Biochemist: The target is a heavy metal-binding domain-containing protein from Enterobacterales.

Its sequence is: MSKIVLSTNTIPAEFELIEIHGFTEYTQKIEISDKGLIRNITERNRNEHQEALDNFVRNAGNQGNVIFDVKISTAVGQFKNGTFLYKTYYGTVATVERKSPN

The starting antibody Fv, numbered sequentially along each chain, is: VH: EVQLVESGGGLVQPGRSLRLSCTASGFTFSSRSMSWVRQAPGKGLEWVAEILNKSQGYHTEYAESVKGRFTISRDDSKSIVYLQMNSLRTEDTALYYCTRIHYELTDTVYIQTRAMDVWGKGTTVTVSS VL: DIQMTQSPSSVSASVGDRVTITCRASQSIYGSLNWYQQKPGKAPKLLIYAASFLQSGVPSRFSGSGSGTDFTLTISSLQPEDFASYFCQQAYSFPLTFGGGTKVEME

Co-folded model of the target and the binder:
């Protein structure tokens, strides 16, 4: 089920909030195993962010059409098998409808 | 430059098989969902199949009219999406487009629009006796 | 499956006319509707996504509106390059489905 993901803590004014379904979270593990040479870090970060958002939406289940008030935290873990970046996405799942114009 | 180039179309008899290929360039292929859309001569558009990106486990979906006969797949190392078409019927005759699935991402919004923002020129499949 | 009913099937219009094309879904798709333009012999081109957002490079004379089941594509002042076929597509659930198309042709 597709959902709109919003970092804002309010629903845009053209939408009406119908129901809040609850809190959701998802952590994406990203391997950082290279020499550390990154030539196009902005594009890599955008692609990884989009991919994490896909998983965040999928993990949120089938209820609702929006996740709002989304926050991201980041942690780094170093282990025998590599260095990993952990990005955690969390937000509130809800159902909204576009308001009818009068 | 973002491009999708289809190949593998042709004339085949009913009941035979054909495999279409679509080579992608100009974007990070493994992060994008891809689909096939067909258009019979003088007719409208019909969605055929979709394969989701790597992060969504390469999940596949099919139109009811092709389910069990067609298989969509992808090879991210080569940036190619395939459509294996088995048990072809005359009603499968169409121009087959490869498409890329759109999303919108800004600093504050992510929307899985599932629009098709890039289209190839298509490859023609003719199923005839 | 969600069926998309598009009307009219064709419209004759002149340059400068306002053209309105409608699309109706068999159940609510909220705002999950996309619009495409297709010129003869060419692949379709995305015009509008999520009911009302213009794709990059699309002229502002195109606009989309609606939610739920009823949607509208409007061309505010028809230009010579706008004579084409137009398709709506729902993106709410699989299978993705297209409307039957509307041909906009010169009067």

All structures and binding effects here come from computation rather than measurement. The first candidate combines VL S52R and VL Y92A. How does it fare?

Structural biologist: VL S52 in CDR-L2 grazes target R98, and VL Y92 in CDR-L3 rests against target M1. The pair is predicted to be strongly deleterious, leaving no reliable pose. Repulsion between arginines or lost aromatic packing could be responsible.

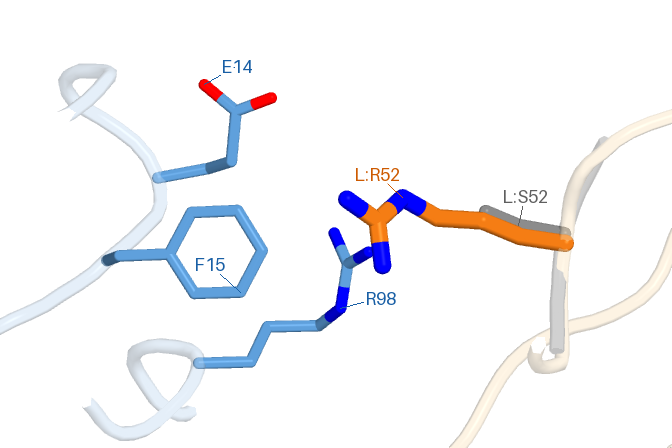
VL S52R is overlaid on the parent pose near target E14, F15 and R98, with the old side chain gray, the new one orange and target residues blue. Throughout, dashed lines are the polar contacts of just the one model drawn; some don't hold up in repeat predictions, and the text doesn't count them.

Biochemist: What about VL Y30H?

Structural biologist: This CDR-L1 tyrosine lies against E97 on a target strand. Histidine comes out far behind in the prediction, and the binder cannot be placed with confidence. Its smaller, more polar ring may pack poorly there.

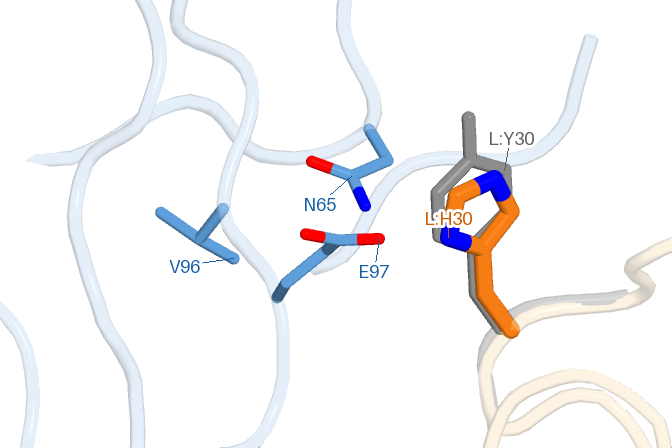
VL Y30H is overlaid on the parent pose beside target N65, V96 and E97.

Biochemist: And VH L105R, in CDR-H3?

Structural biologist: The leucine nestles against R46, H49 and Q50 in a helical part of the target, with a backbone hydrogen bond to R46. Arginine is predicted to be highly deleterious, with no dependable pose. A positive charge probably sits badly beside target R46.

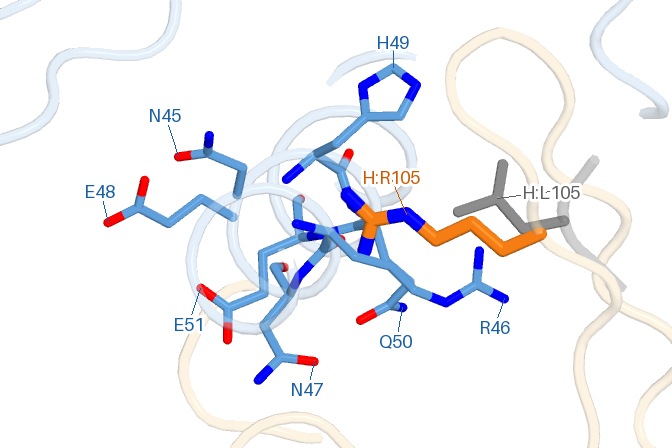
VH L105R is overlaid on the parent pose near target R46, H49 and Q50.

Biochemist: What does VH S55K do?

Structural biologist: This CDR-H2 serine touches target E51, and its backbone hydrogen-bonds to target N55. The candidate falls far behind in the prediction and has no trustworthy pose. Although lysine could complement the glutamate's charge, it may be too long for the space.

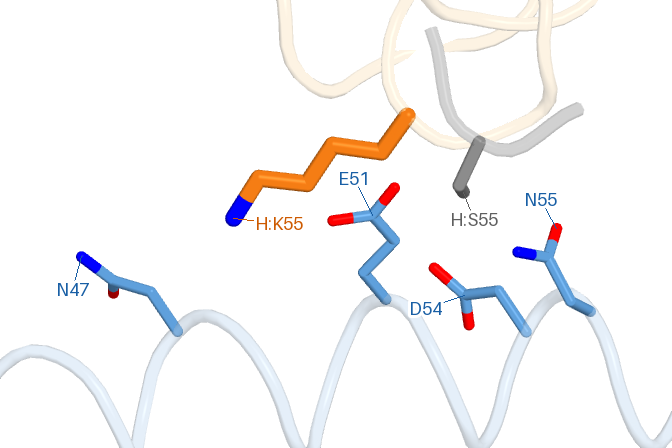
VH S55K is shown with target N47, E51, D54 and N55.

Biochemist: How about VL G31F?

Structural biologist: The glycine, in CDR-L1, has no steady target contact. Phenylalanine is predicted to be beneficial and joins the parent sequence. Its ring meets target S2, I4, F15 and N65, probably covering a partly hydrophobic patch that glycine leaves bare. The backbone of VH T113 also gains a hydrogen bond to target S2, and that of VL A91 bonds to target M1 and S2.

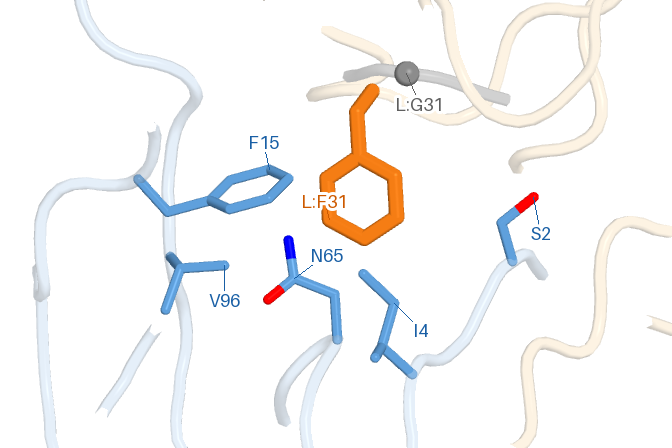
VL G31F is shown among target S2, I4, F15 and N65.

Biochemist: What happens with VH V109M?

Structural biologist: This CDR-H3 valine contacts L6 on the target's N-terminal strand. Methionine comes out ahead in the prediction and is carried forward. It reaches both target I4 and L6, so the longer, flexible chain likely buries more nonpolar surface. Elsewhere, VH T28 gains a hydrogen bond to target E43, while VH L105 loses its packing against target Q50.

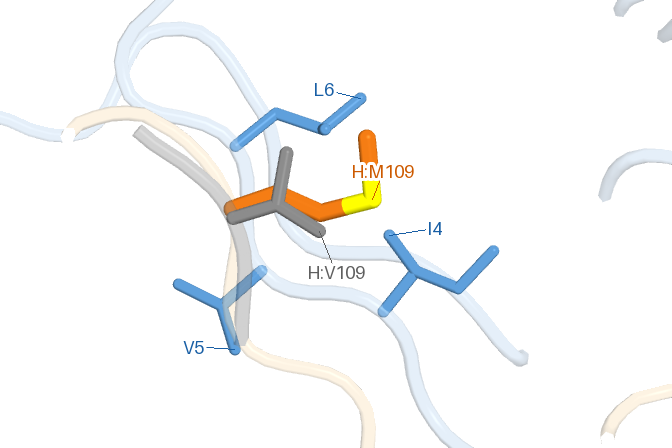
VH V109M is shown beside target I4, V5 and L6.

Biochemist: And VH Q56N together with VL S32D?

Structural biologist: VH Q56 in CDR-H2 leans on target D54, while VL S32 in CDR-L1 hydrogen-bonds to target S2. The combination is predicted to be deleterious. The asparagine bonds to target R58, and the aspartate keeps the S2 bonds while adding packing. However, VH Q112 loses its packing against target K3 and V57, and VH T113 its bond to S2. Those losses may outweigh the gains, though neither substitution can be blamed alone.

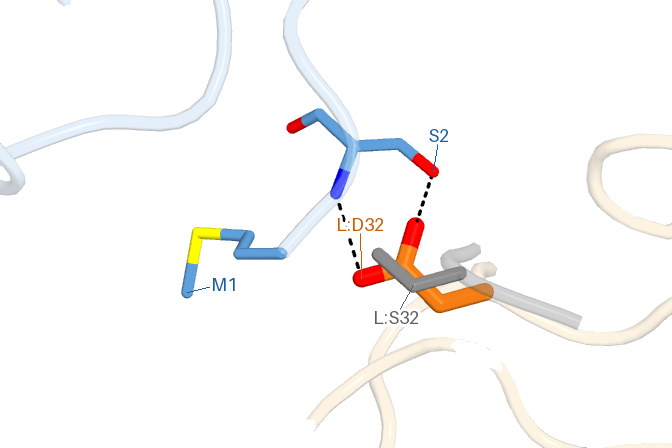
VL S32D is shown with target M1 and S2.

Biochemist: What about VH S55A?

Structural biologist: The serine still sits against target E51. Alanine is predicted to be neutral, so the parent sequence stays. It keeps that contact, suggesting that small size matters more than the hydroxyl, which also fits the lysine result.

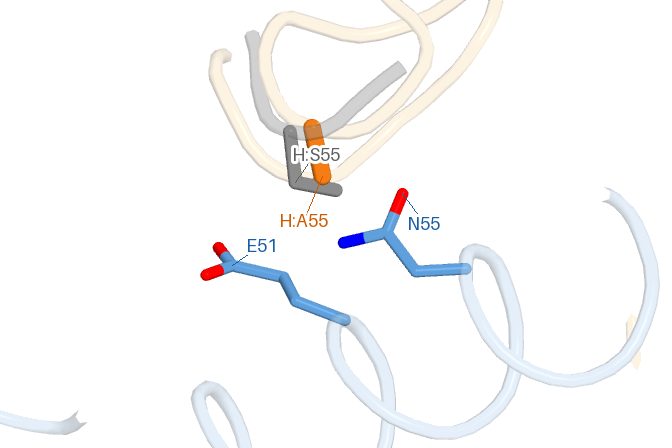
VH S55A is shown near target E51 and N55.

Biochemist: How does VH S31Y with VH L105K compare?

Structural biologist: VH S31 in CDR-H1 touches target E51, and VH L105 lies against target R46 and H49. This candidate comes out far behind in the prediction, without a reliable pose. I suspect the lysine, since it repeats arginine's charge at that position, but the pair alone cannot establish that.

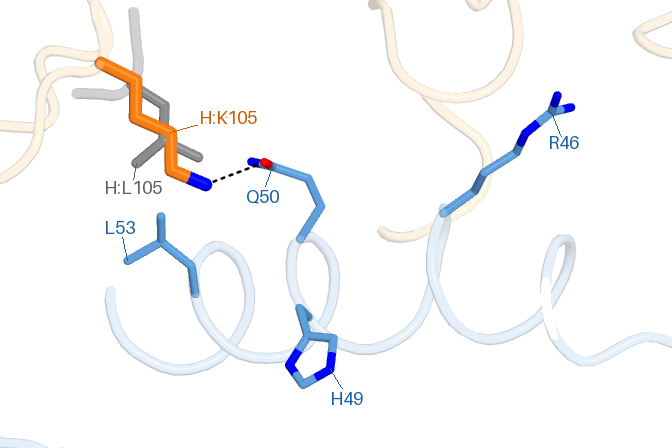
VH L105K is shown with target R46, H49, Q50 and L53.

Biochemist: And VL F53Y with VL A91D?

Structural biologist: VL F53 in CDR-L2 contacts target F15, while VL A91 in CDR-L3 pairs its backbone with target M1 and S2. Together the substitutions are predicted to be beneficial, and both enter the parent sequence. The aspartate keeps the M1 backbone bond and hydrogen-bonds to S2, whereas the tyrosine only brushes target I4, E14 and F15. The aspartate's polar contact may help, but neither substitution is isolated, and other contacts shift: VH L105 regains target Q50, while VH N53 loses its bond to target D54.

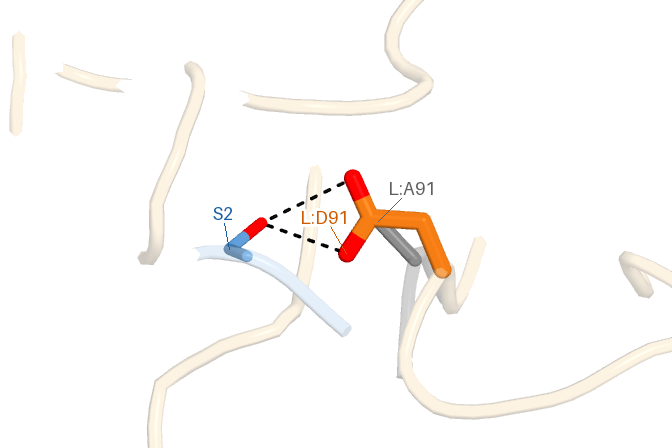
VL A91D is shown beside target S2.

Biochemist: What about VL Y30I plus VL D91E?

Structural biologist: VL Y30 now covers target T95 and E97, and VL D91 bonds to target M1 and S2. The prediction puts this pair behind. Glutamate still bonds to both residues, but isoleucine reaches only E97, and VL Y92 loses a backbone bond to target M1. Either the missing ring or the longer acid could be the cause.

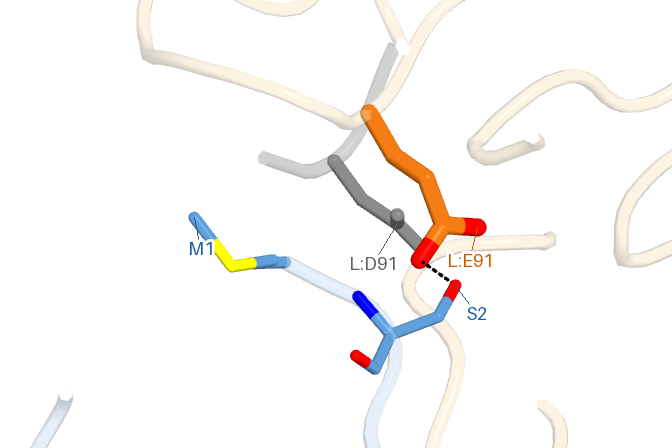
VL D91E is shown with target M1 and S2.

Biochemist: How do VH I111W and VL F31N fare together?

Structural biologist: VH I111 in CDR-H3 touches target I4, and VL F31 covers target S2, I4, F15 and N65. The predicted effect is strongly deleterious, and no convincing pose remains. Tryptophan may crowd the area around I4, while asparagine may give up hydrophobic packing there.

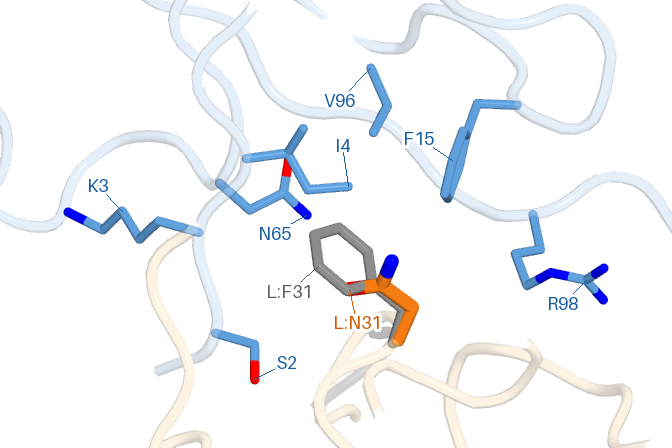
VL F31N is overlaid on the parent pose among target S2, I4, F15 and N65.

Biochemist: And VL F31H alone?

Structural biologist: The phenylalanine spans that same patch. Histidine comes out behind in the prediction. It retains target I4 and N65 but loses S2 and F15, suggesting that a smaller, polar ring covers the patch less well.

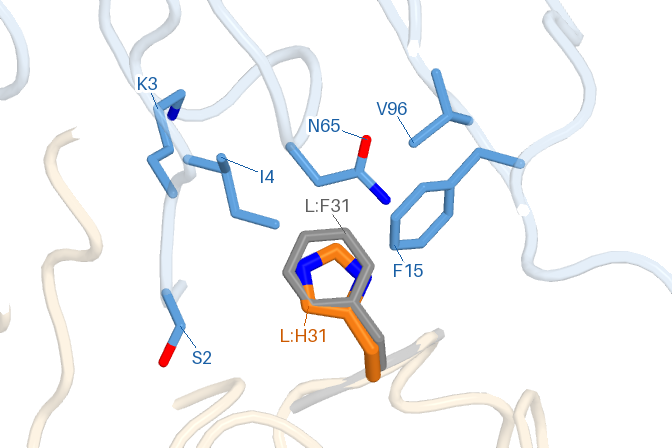
VL F31H is shown among target S2, I4, F15 and N65.

Biochemist: What does VL Y30W do?

Structural biologist: The tyrosine rests on target T95 and E97. Tryptophan is predicted to be neutral and is not kept. It touches the same residues, so its extra bulk seems tolerated but unused.

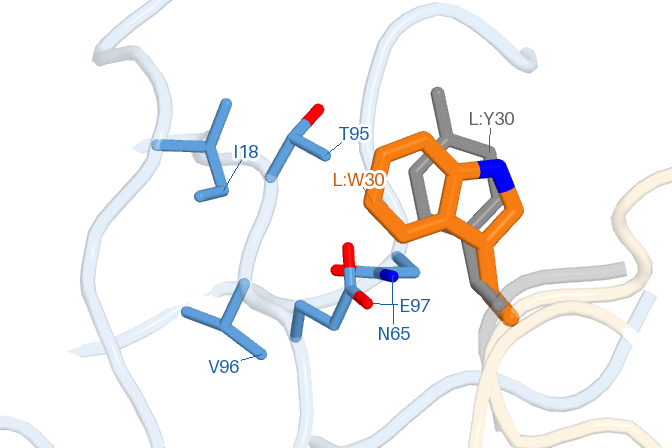
VL Y30W is shown near target T95, V96 and E97.

Biochemist: What about VH T108Y?

Structural biologist: This CDR-H3 threonine hydrogen-bonds to target S7, backbone to backbone. The candidate comes out level in the prediction, so threonine stays. Tyrosine preserves the bond, probably because it depends little on the side chain.

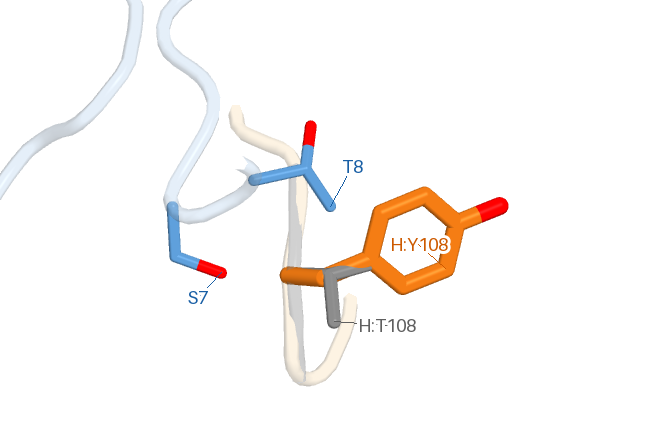
VH T108Y is shown beside target S7 and T8.

Biochemist: And VL Y30F?

Structural biologist: Again, the tyrosine contacts target T95 and E97. The predicted effect is neutral, leaving the parent sequence unchanged. Phenylalanine holds both contacts. Across the variants here, a large hydrophobic ring seems to matter, while the hydroxyl looks dispensable.

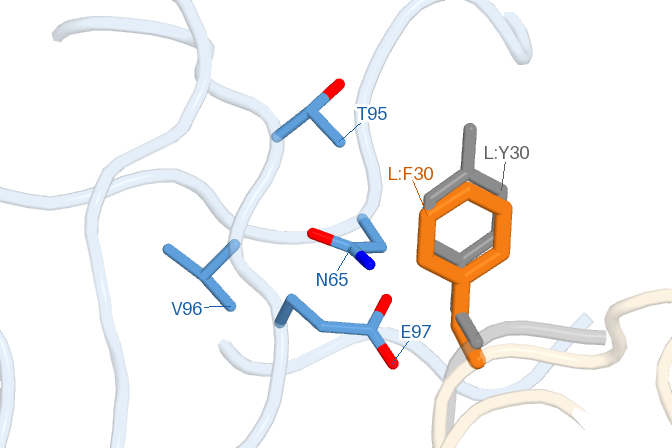
VL Y30F is shown near target T95, V96 and E97.

Biochemist: How does VH S31Y fare by itself?

Structural biologist: The serine now touches target N47 and E51. Tyrosine is predicted to be neutral and is not adopted. It keeps both contacts, though VH T28 loses a hydrogen bond to N47. This points to VH L105K as the liability in the earlier pair, although the parent sequence has since changed.

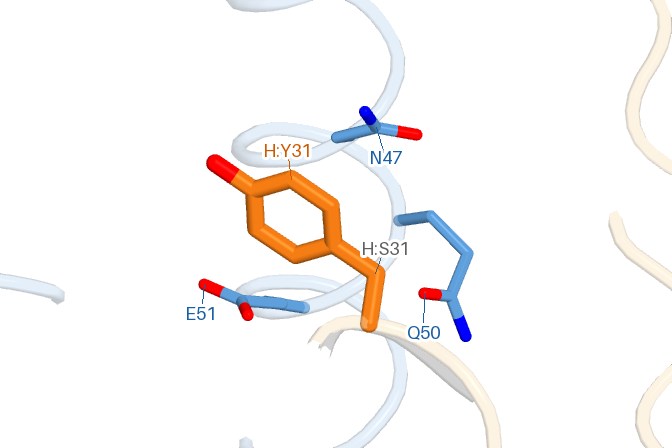
VH S31Y is shown with target N47, Q50 and E51.

Biochemist: Which design ranks best overall?

Structural biologist: The one carrying VH V109M, VL G31F, VL F53Y and VL A91D. It comes out far ahead of the start in the prediction, with a confidently modelled interface.

Its sequence is: VH: EVQLVESGGGLVQPGRSLRLSCTASGFTFSSRSMSWVRQAPGKGLEWVAEILNKSQGYHTEYAESVKGRFTISRDDSKSIVYLQMNSLRTEDTALYYCTRIHYELTDTMYIQTRAMDVWGKGTTVTVSS VL: DIQMTQSPSSVSASVGDRVTITCRASQSIYFSLNWYQQKPGKAPKLLIYAASYLQSGVPSRFSGSGSGTDFTLTISSLQPEDFASYFCQQDYSFPLTFGGGTKVEME

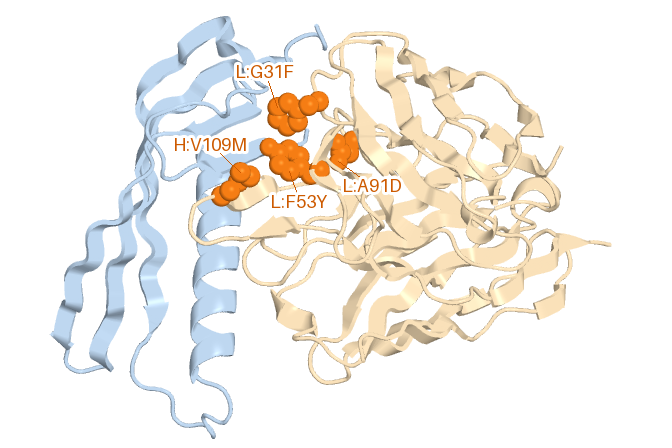
The whole final complex shows the target in pale blue, the binder in pale orange and the side chains that differ from the start as orange spheres.

Biochemist: So what does this target want from a binder?

Structural biologist: The predictions favor a CDR-H3 that runs along the target's N-terminal strand, with VH T108, Y110 and Q112 pairing their backbones with target S7, V5 and K3. Around target I4, they favor hydrophobic cover from VH M109, VH I111 and VL F31, with that phenylalanine also reaching target F15. At target M1 and S2, the best design offers packing from VL Y92 and hydrogen bonds from VL D91, whose predicted benefit is seen only alongside VL Y53.

On the target's helical face, VH Y110 contacts Q50, L53 and D54, and the predictions favor leucine at VH 105 and a small residue at VH 55. Against target T95 and E97, they favor tyrosine, phenylalanine or tryptophan at VL 30. VH 31 and VH 108 accept tyrosine without gain.

They disfavor long, positive side chains at VH 55 and VH 105, and smaller, polar replacements for the rings at VL 30 and VL 31. The pairs VL S52R with VL Y92A, VH Q56N with VL S32D, VL Y30I with VL D91E, and VH I111W with VL F31N are also disfavored, though each substitution's share remains unresolved.